The target is Redoxin from Selenomonas sp. FOBRC6.

Target sequence: MGTYSDQKESDDEAAKRGASADTAGAFAADFTLRDQYGVAHRFSDYRGHSVLLVFWATWCPDCMEELPDIEELYRTYQQTEGDMIILGVNTPNREPETDVDGITAFMEKNNYTFPTLMDEDGRVFDAYQIRTYPTVYFIGSDGRIKNCVKEVIHLEEMKRRMKQP

Starting nanobody (VHH), numbered sequentially along the chain: EVQLVESGGGLVQPGGSLRLSCAASGFISGIRYRAWFRQAPGKEREFVAESWLGDPPDYGASVVGRFTMSRDDSKNTVYLQMNSLRAEDTAVYYCAAVDISRFRAYGLYWGQGTLVTVSS

The predicted pose of the binder on its target:
Amino acid sequence: MGTYSDQKESDDEAAKRGASADTAGAFAADFTLRDQYGVAHRFSDYRGHSVLLVFWATWCPDCMEELPDIEELYRTYQQTEGDMIILGVNTPNREPETDVDGITAFMEKNNYTFPTLMDEDGRVFDAYQIRTYPTVYFIGSDGRIKNCVKEVIHLEEMKRRMKQP
Amino acid sequence: EVQLVESGGGLVQPGGSLRLSCAASGFISGIRYRAWFRQAPGKEREFVAESWLGDPPDYGASVVGRFTMSRDDSKNTVYLQMNSLRAEDTAVYYCAAVDISRFRAYGLYWGQGTLVTVSS
Repeated sequence: MGTYSDQKESDDEAAKRGASADTAGAFAADFTLRDQYGVAHRFSDYRGHSVLLVFWATWCPDCMEELPDIEELYRTYQQTEGDMIILGVNTPNREPETDVDGITAFMEKNNYTFPTLMDEDGRVFDAYQIRTYPTVYFIGSDGRIKNCVKEVIHLEEMKRRMKQP
Repeated sequence: EVQLVESGGGLVQPGGSLRLSCAASGFISGIRYRAWFRQAPGKEREFVAESWLGDPPDYGASVVGRFTMSRDDSKNTVYLQMNSLRAEDTAVYYCAAVDISRFRAYGLYWGQGTLVTVSS
């Protein structure tokens, strides 16, 4: 984007302030991707559940601060009667990111067990307009985007935002 | 609290056929996805077949045209019919299920596996 109308930074700042007017209430783009276990996820299957989508990269320092909280949230909902689906999304082989096996090994080494979907052709990253990391989408049970956060937030703030209508 | 039990593995000659079963028990009402994976010694786990509830199955490239996945919902069981078996199909076969229910966010369950050996 080599023009004066390059709005990447401006769009990023708007989305960083949370769910912007141009994203709030819109239906989240559908997709089918495989996680680090090879298990397929069809996003439309999660209708009826709140979904937290975390776009991250192994090389991202801010992600390293947030992922432990994501894992803790994931394990909490596996142990309680929660209504939250937690999914990571990564784009293998998009420089400087490693391949699927490298991302999988990274998650194993760090004991990250939340499913991370491998967007190998980058189509989901493009559809969600990912420009900065981490980017977290809060999606309601009706499949509509409630909020989009582009800054590191802690576990209690994550929980609070998921409970908001 | 979903349990998956594979059965039907064994020794078979190249070109032969075998049918695997995977029975699900426990709180199974939220299961929306069933799959078969396999792992040969020293290799990474490989996708074999999968089926979302209500959809026809999809297959891995290495088995398409030779393997057929089916289900019997009255027995909560999925099957893998394996035809035209090759030595390369030798592996432990695992079934998987994904449970998505109002009382649990996301549950991924694996069976313990059943060994298939294709040997001349």

All structures and binding effects described here come from computation, not from experiment.

## Variant 1: Y33F + Y106L

The binder's Y33, in CDR1, rests on the target's V39 and A40 and hydrogen-bonds to the A40 backbone. Y106, in CDR3, lies against the target's H41 and Y46 and hydrogen-bonds to H41.

Predicted binding is greatly reduced, so the starting design remains the parent sequence. No reliable complex emerges. Both substitutions remove a hydrogen-bonding hydroxyl, but their effects cannot be separated here.

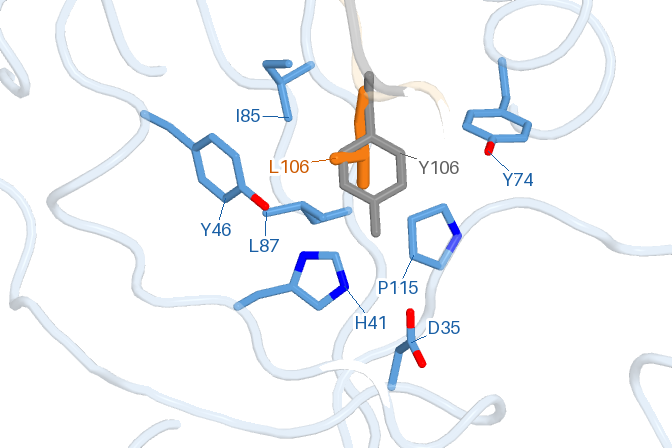
Y106L near the target's H41, Y46 and I85, with the old side chain in gray, the new one in orange and target residues in blue. Dashes in these pictures mark polar contacts in a single prediction; the discussion ignores those that don't recur across predictions.

## Variant 2: D99M + R104I

Both positions are in CDR3. D99 has no persistent contact with the target, and R104 only grazes the target's loop residue G82.

Predicted affinity is higher, and this variant becomes the parent sequence. M99 also makes no lasting contact, while I104 brushes the target's Q78 and T80. These contacts do not explain the gain. Replacing two charged residues with hydrophobic ones may help the loop settle, but neither substitution can be credited alone.

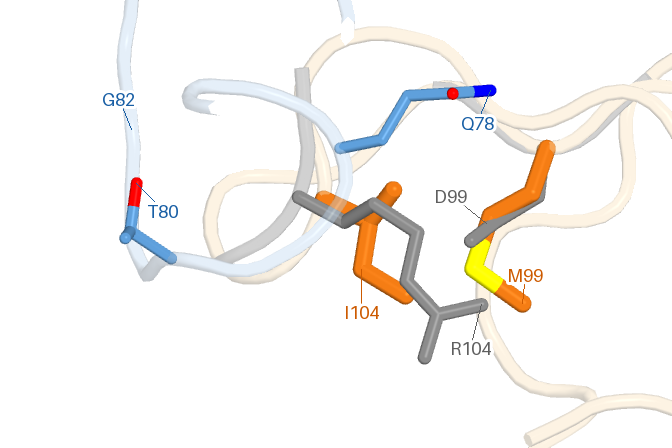
R104I and D99M, with the target's Q78, T80 and G82.

## Variant 3: I104V + Y106G

This variant shortens I104, which lightly touches the target's Q78 and T80, and removes the Y106 side chain from the target's H41 and Y46.

The pair is computed to be strongly unfavorable and is dropped. The binder has no dependable placement. Position 106 is the likelier cause, since glycine gives up both the ring and its hydrogen bond and makes the loop more flexible.

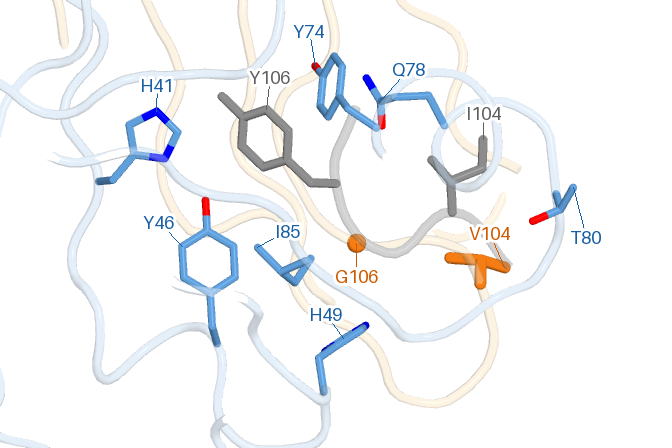
Y106G and I104V, with the target's H41, Y46, Q78 and T80.

## Variant 4: Y33F

Here only the hydroxyl of Y33 is removed. In the current parent model, its ring lies on the target's strand residues V39 and A40.

Predicted affinity is far lower, and tyrosine stays. F33 covers the same residues, which suggests that the hydroxyl matters. Its hydrogen bond to the A40 backbone is a plausible reason, although that bond appears in the starting model and not in this parent's.

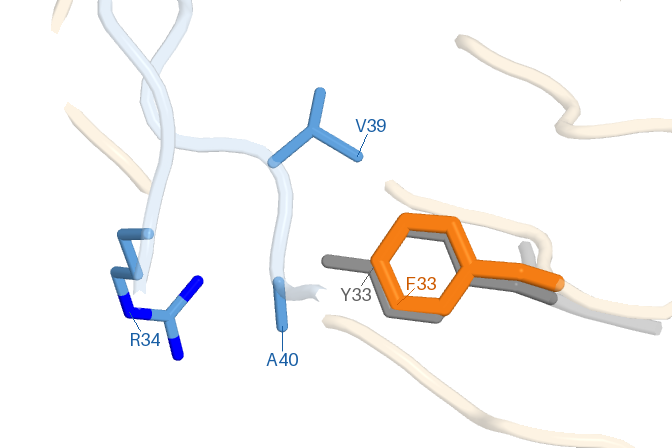
Y33F beside the target's R34, V39 and A40.

## Variant 5: R32L

R32, in CDR1, makes only glancing contact with D45, in a target helix.

With leucine here, predicted binding is sharply reduced, so R32 is retained. The complex cannot be modelled with confidence. So light a contact hardly accounts for the loss, though a long, positive side chain probably suits the surroundings of an aspartate better than a hydrophobic one.

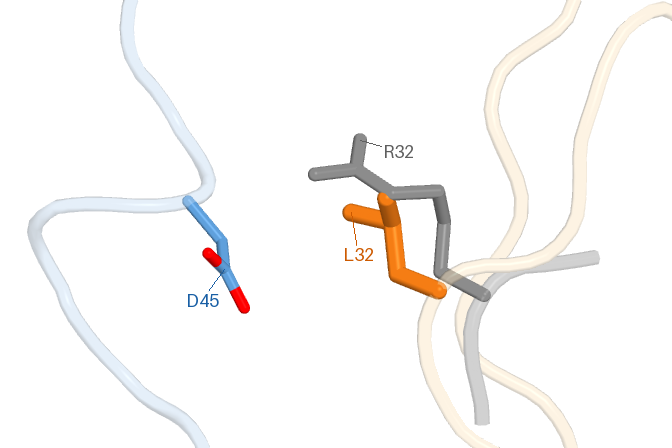
R32L near the target's D45.

## Variant 6: P57A + S101R

P57, in CDR2, has no regular contact with the target. S101, in CDR3, skims the target's H49.

The combination is computed to be highly unfavorable and is not kept. No trustworthy pose is available to show why. Arginine may be too large beside H49, or losing the proline may loosen CDR2.

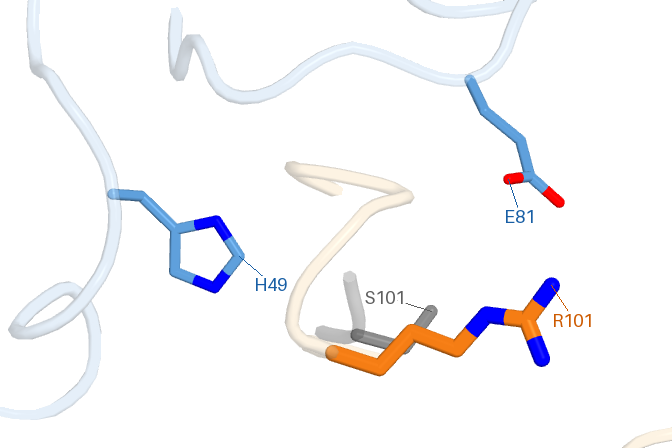
S101R near the target's H49 and E81.

## Variant 7: E50D + A105P

E50, in CDR2, forms a salt bridge with the target's R34. A105, in CDR3, sits against the target's D83 and I85.

Predicted affinity falls far below that of the parent sequence, which stands. Yet D50 keeps the salt bridge, the binder's D58 also pairs with R34, and P105 adds contact with the target's H49. The framework residue W110, however, leaves the target's V39. The shorter acid or the rigid proline may shift the binder, so extra contacts need not mean a better fit.

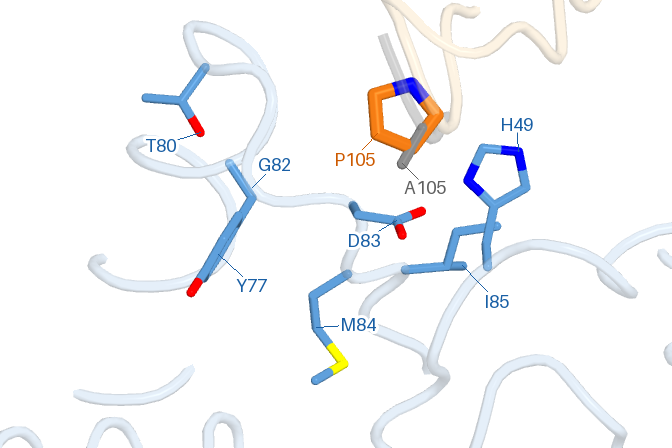
A105P among the target's H49, D83 and I85.

## Variant 8: W52F

W52, in CDR2, lies across the target's A40, R42 and D45.

Predicted binding is improved, and W52F joins D99M + R104I in the parent sequence. F52 keeps the contacts with A40 and R42 but no longer reaches D45. The smaller ring may fit this strand better and leave room near D45, whose backbone accepts a hydrogen bond from the binder's R32 in the new model.

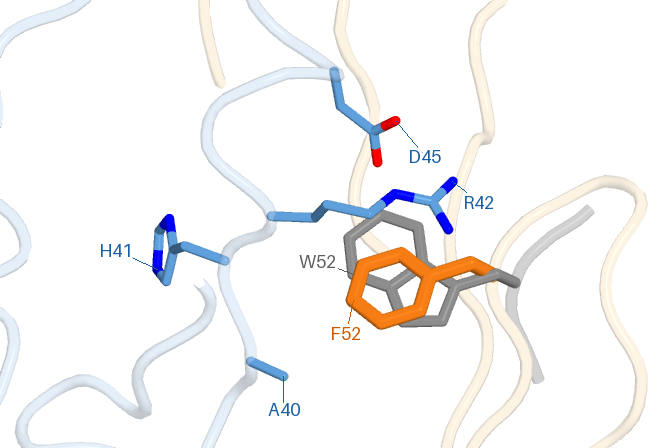
W52F beside the target's A40, R42 and D45.

## Variant 9: Y33L

In the new parent, Y33 both covers the target's V39 and A40 and hydrogen-bonds to the A40 backbone.

Leucine is computed to be unfavorable, and Y33 remains. L33 scarcely reaches either residue and cannot make the side-chain hydrogen bond. A new backbone hydrogen bond from the binder's S101 to the target's H49 apparently does not compensate. The contacts do not explain why leucine costs less than phenylalanine did on the earlier parent.

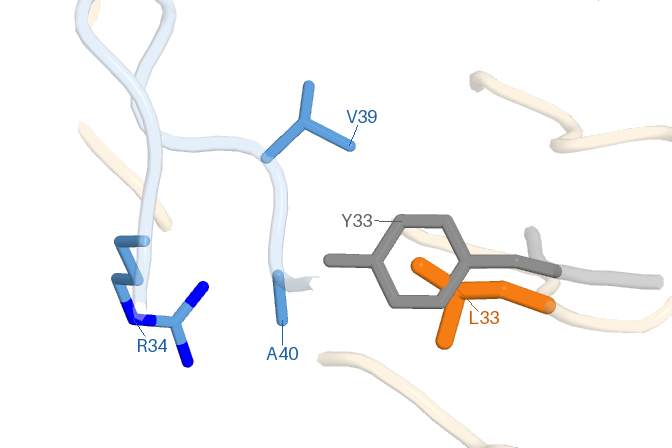
Y33L beside the target's V39 and A40.

## Variant 10: I104Y + L108Y

Both substitutions enlarge CDR3 side chains. I104 just brushes the target's Q78, while L108 rests against the target's Y37 and V39.

Predicted affinity is lower, and neither is adopted. Y104 stays peripheral, but Y108 spreads over more of the target and hydrogen-bonds to D35 and H41. Meanwhile, the binder's Y106 loses its packing with H41 and engages the target's I85 and I86, and R32 loses its bond to the target's D45. Y108 may be displacing Y106 from a more useful position.

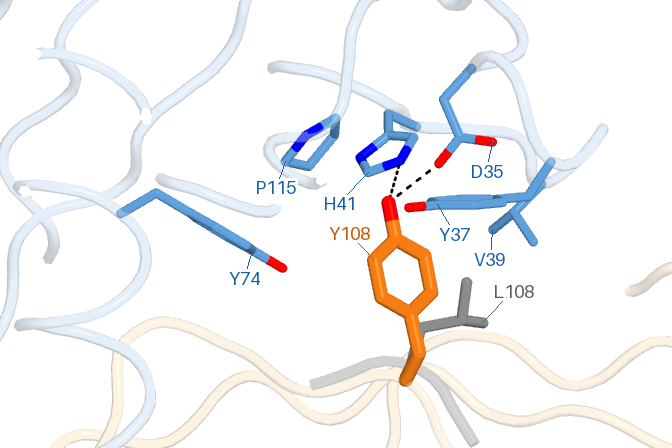
L108Y among the target's D35, Y37, V39 and H41.

## Variant 11: S101G + F103L

These CDR3 residues lie at the edge of the interface, with S101 grazing the target's H49 and F103 grazing its loop from T80 to G82.

Predicted binding is essentially unchanged, and the parent sequence is kept. G101 makes a backbone hydrogen bond to H49, L103 has no lasting contact, and the bond from the binder's R32 to the target's D45 disappears. Either the original side chains contribute little, or gains and losses cancel.

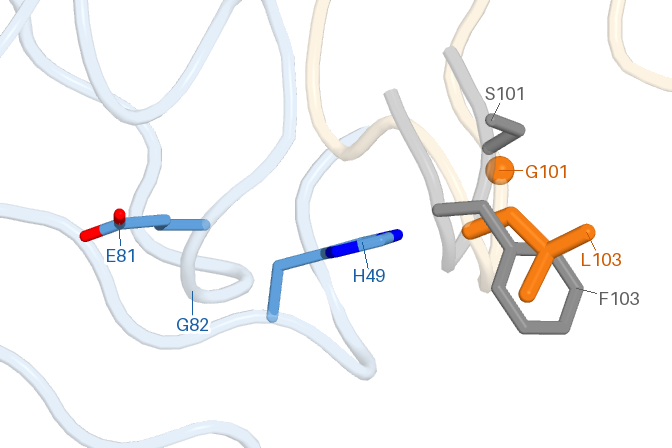
F103L and S101G, with the target's H49, E81 and G82.

## Variant 12: D55W + Y106N

D55, in CDR2, forms a salt bridge with the target's R42. Besides its contacts with the target's H41 and Y46, Y106 now hydrogen-bonds through its backbone to Q78.

The result is a large reduction in predicted binding, and the variant is set aside. W55 leans on R42 but offers no opposite charge. N106 keeps the Q78 bond and touches the target's I85, but loses H41 and Y46. R32 also loses its bond to the target's D45. Either substitution could be responsible.

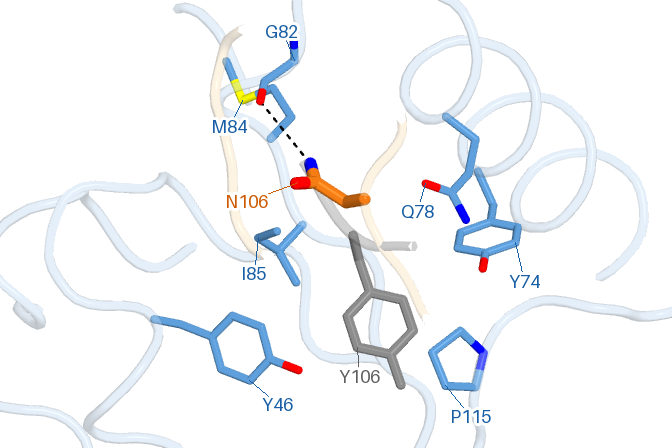
Y106N with the target's Y46, Q78 and I85.

## Variant 13: Y33N

A small polar amide replaces the tyrosine that covers the target's V39 and A40 and bonds to the A40 backbone.

Predicted affinity is much lower, so tyrosine is retained. N33 makes only faint contact with A40. Elsewhere, A105 gains contact with the target's I85, and R32 loses its bond to D45. Together with phenylalanine and leucine, this suggests that the site needs both a ring and a polar group at its far end.

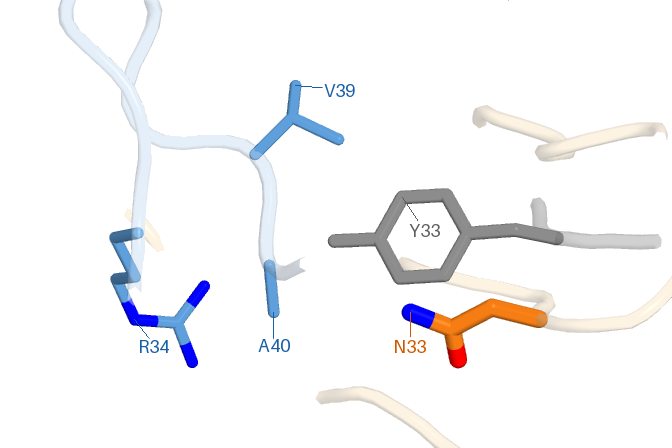
Y33N beside the target's V39 and A40.

## Variant 14: A105L

In the current parent, the methyl group of A105 sits against the target's loop residue D83.

The substitution is computed to be unfavorable, and alanine stays. L105 keeps the D83 contact and reaches the target's Y77, but the binder's R32 again loses its bond to D45. The added bulk may nudge the binder out of position, consistent with a preference for a small side chain here.

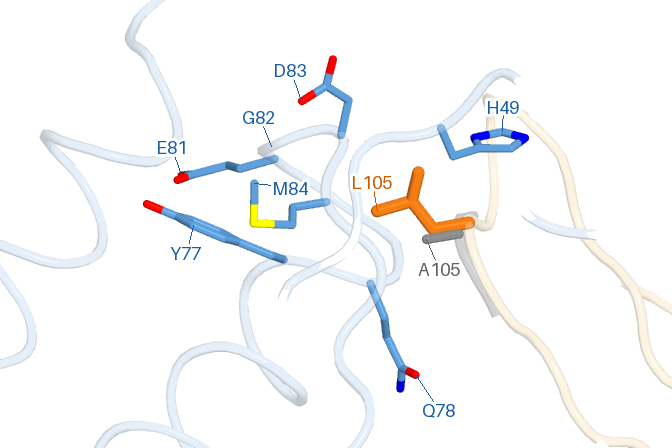
A105L near the target's Y77 and D83.

## Variant 15: Y33F + I100N

Y33 holds the target's V39 and A40, including the bond to the A40 backbone. I100, in CDR3, nestles against the target's Y46 and H49.

Predicted binding is severely reduced, and the parent sequence carries on. No convincing complex is obtained. Asparagine may suit those aromatic rings poorly, but Y33F alone was already very costly on an earlier parent, so this variant says little about position 100.

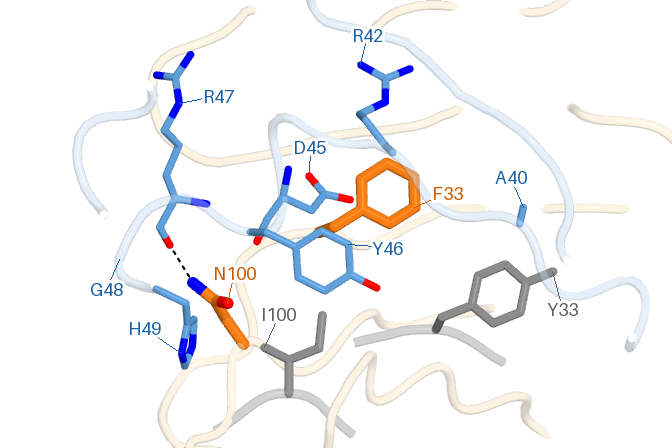
I100N and Y33F, with the target's A40, Y46 and H49.

## Variant 16: Y106I

A branched hydrophobic side chain replaces Y106, which contacts the target's H41 and Y46 and hydrogen-bonds to H41 and, through its backbone, Q78.

Isoleucine is computed to be strongly unfavorable and is discarded. I106 retains Y46 and the Q78 bond and gains the target's I85 and L87. It loses H41 entirely, and R32 loses its bond to the target's D45. Hydrophobic contact alone seems unable to replace the interaction with H41.

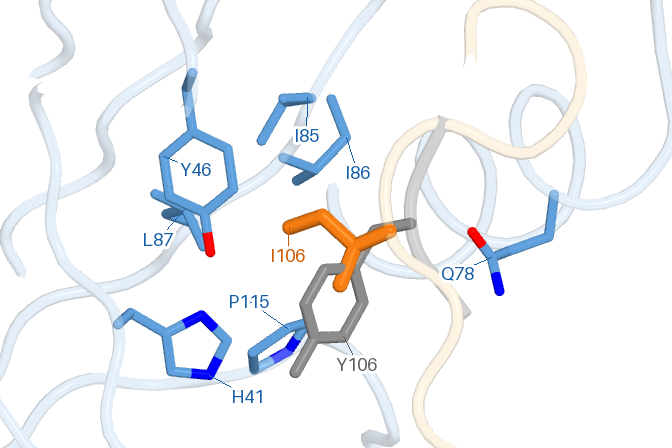
Y106I among the target's H41, Y46, I85 and L87.

## Variant 17: Y106N

Asparagine now replaces Y106, the partner of the target's H41, Y46 and Q78, without a change at position 55.

Predicted affinity is far lower, and Y106 is kept. N106 touches only the target's I85, while the binder's R102 gains contact with D83. The amide is probably too short to stand in for tyrosine. This substitution is enough to account for a large loss in variant 12, leaving the effect of D55W unresolved.

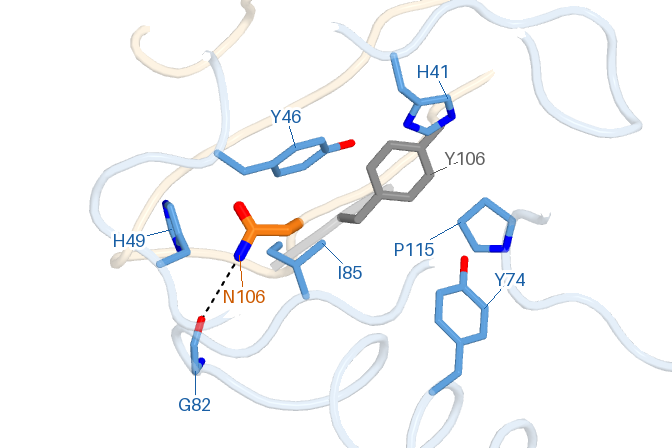
Y106N with the target's H41, Y46 and I85.

## Variant 18: I100D

Aspartate replaces the isoleucine that lies against the target's Y46 and H49.

Predicted binding is greatly reduced, so I100 stays. The binder cannot be placed reliably. A likely reason is that aspartate removes hydrophobic contact with the rings and partly buries a negative charge near the target's D45.

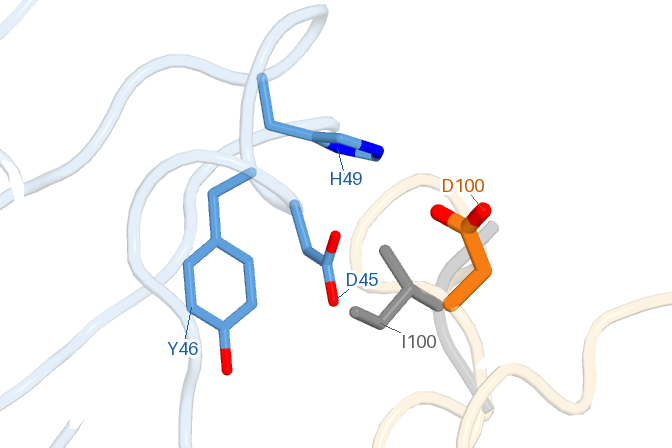
I100D laid onto the parent's pose, near the target's D45, Y46 and H49.

## What the target asks of a binder

The best design is variant 8, carrying W52F + D99M + R104I. Its predicted binding is greatly improved over the start, and its modelled interface is moderately confident.

Final sequence: EVQLVESGGGLVQPGGSLRLSCAASGFISGIRYRAWFRQAPGKEREFVAESFLGDPPDYGASVVGRFTMSRDDSKNTVYLQMNSLRAEDTAVYYCAAVMISRFIAYGLYWGQGTLVTVSS

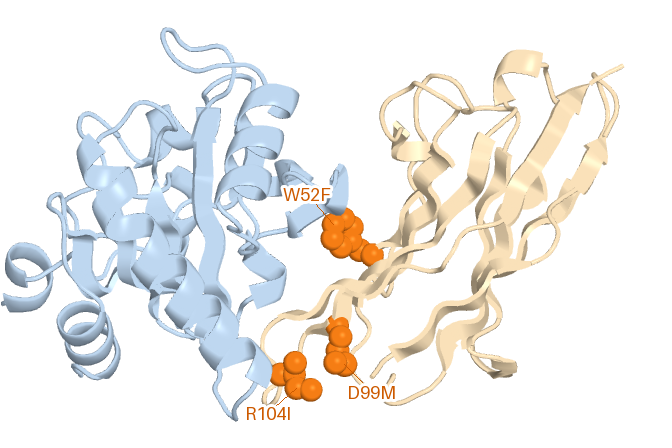
The final complex, with the target in pale blue, the binder in pale orange and the side chains that differ from the start as orange spheres.

The predictions favor two tyrosines as anchors. Y33 covers the target's V39 and A40 and bonds to the A40 backbone, while Y106 lies against H41 and Y46 and bonds to H41. Each appears to need both ring and hydroxyl, since every variant replacing either has lower predicted affinity.

Around them, the predictions favor hydrophobic I100 against the target's Y46 and H49, arginine at 32 near D45, phenylalanine over tryptophan at 52, and small A105 beside D83. The pair M99 and I104 is preferred to the original charged residues, for reasons the contacts leave open, while positions 101 and 103 tolerate being made smaller together.

The binder's E50 and D55 pair with the target's R34 and R42. Its F37, L108 and W110 surround the target's V39, and F47 rests on R34. These contacts are reasonable to preserve, although none is tested in isolation.

The predictions argue against a negative charge at 100, leucine at 32 or 105, and new contacts gained at the expense of either anchoring tyrosine.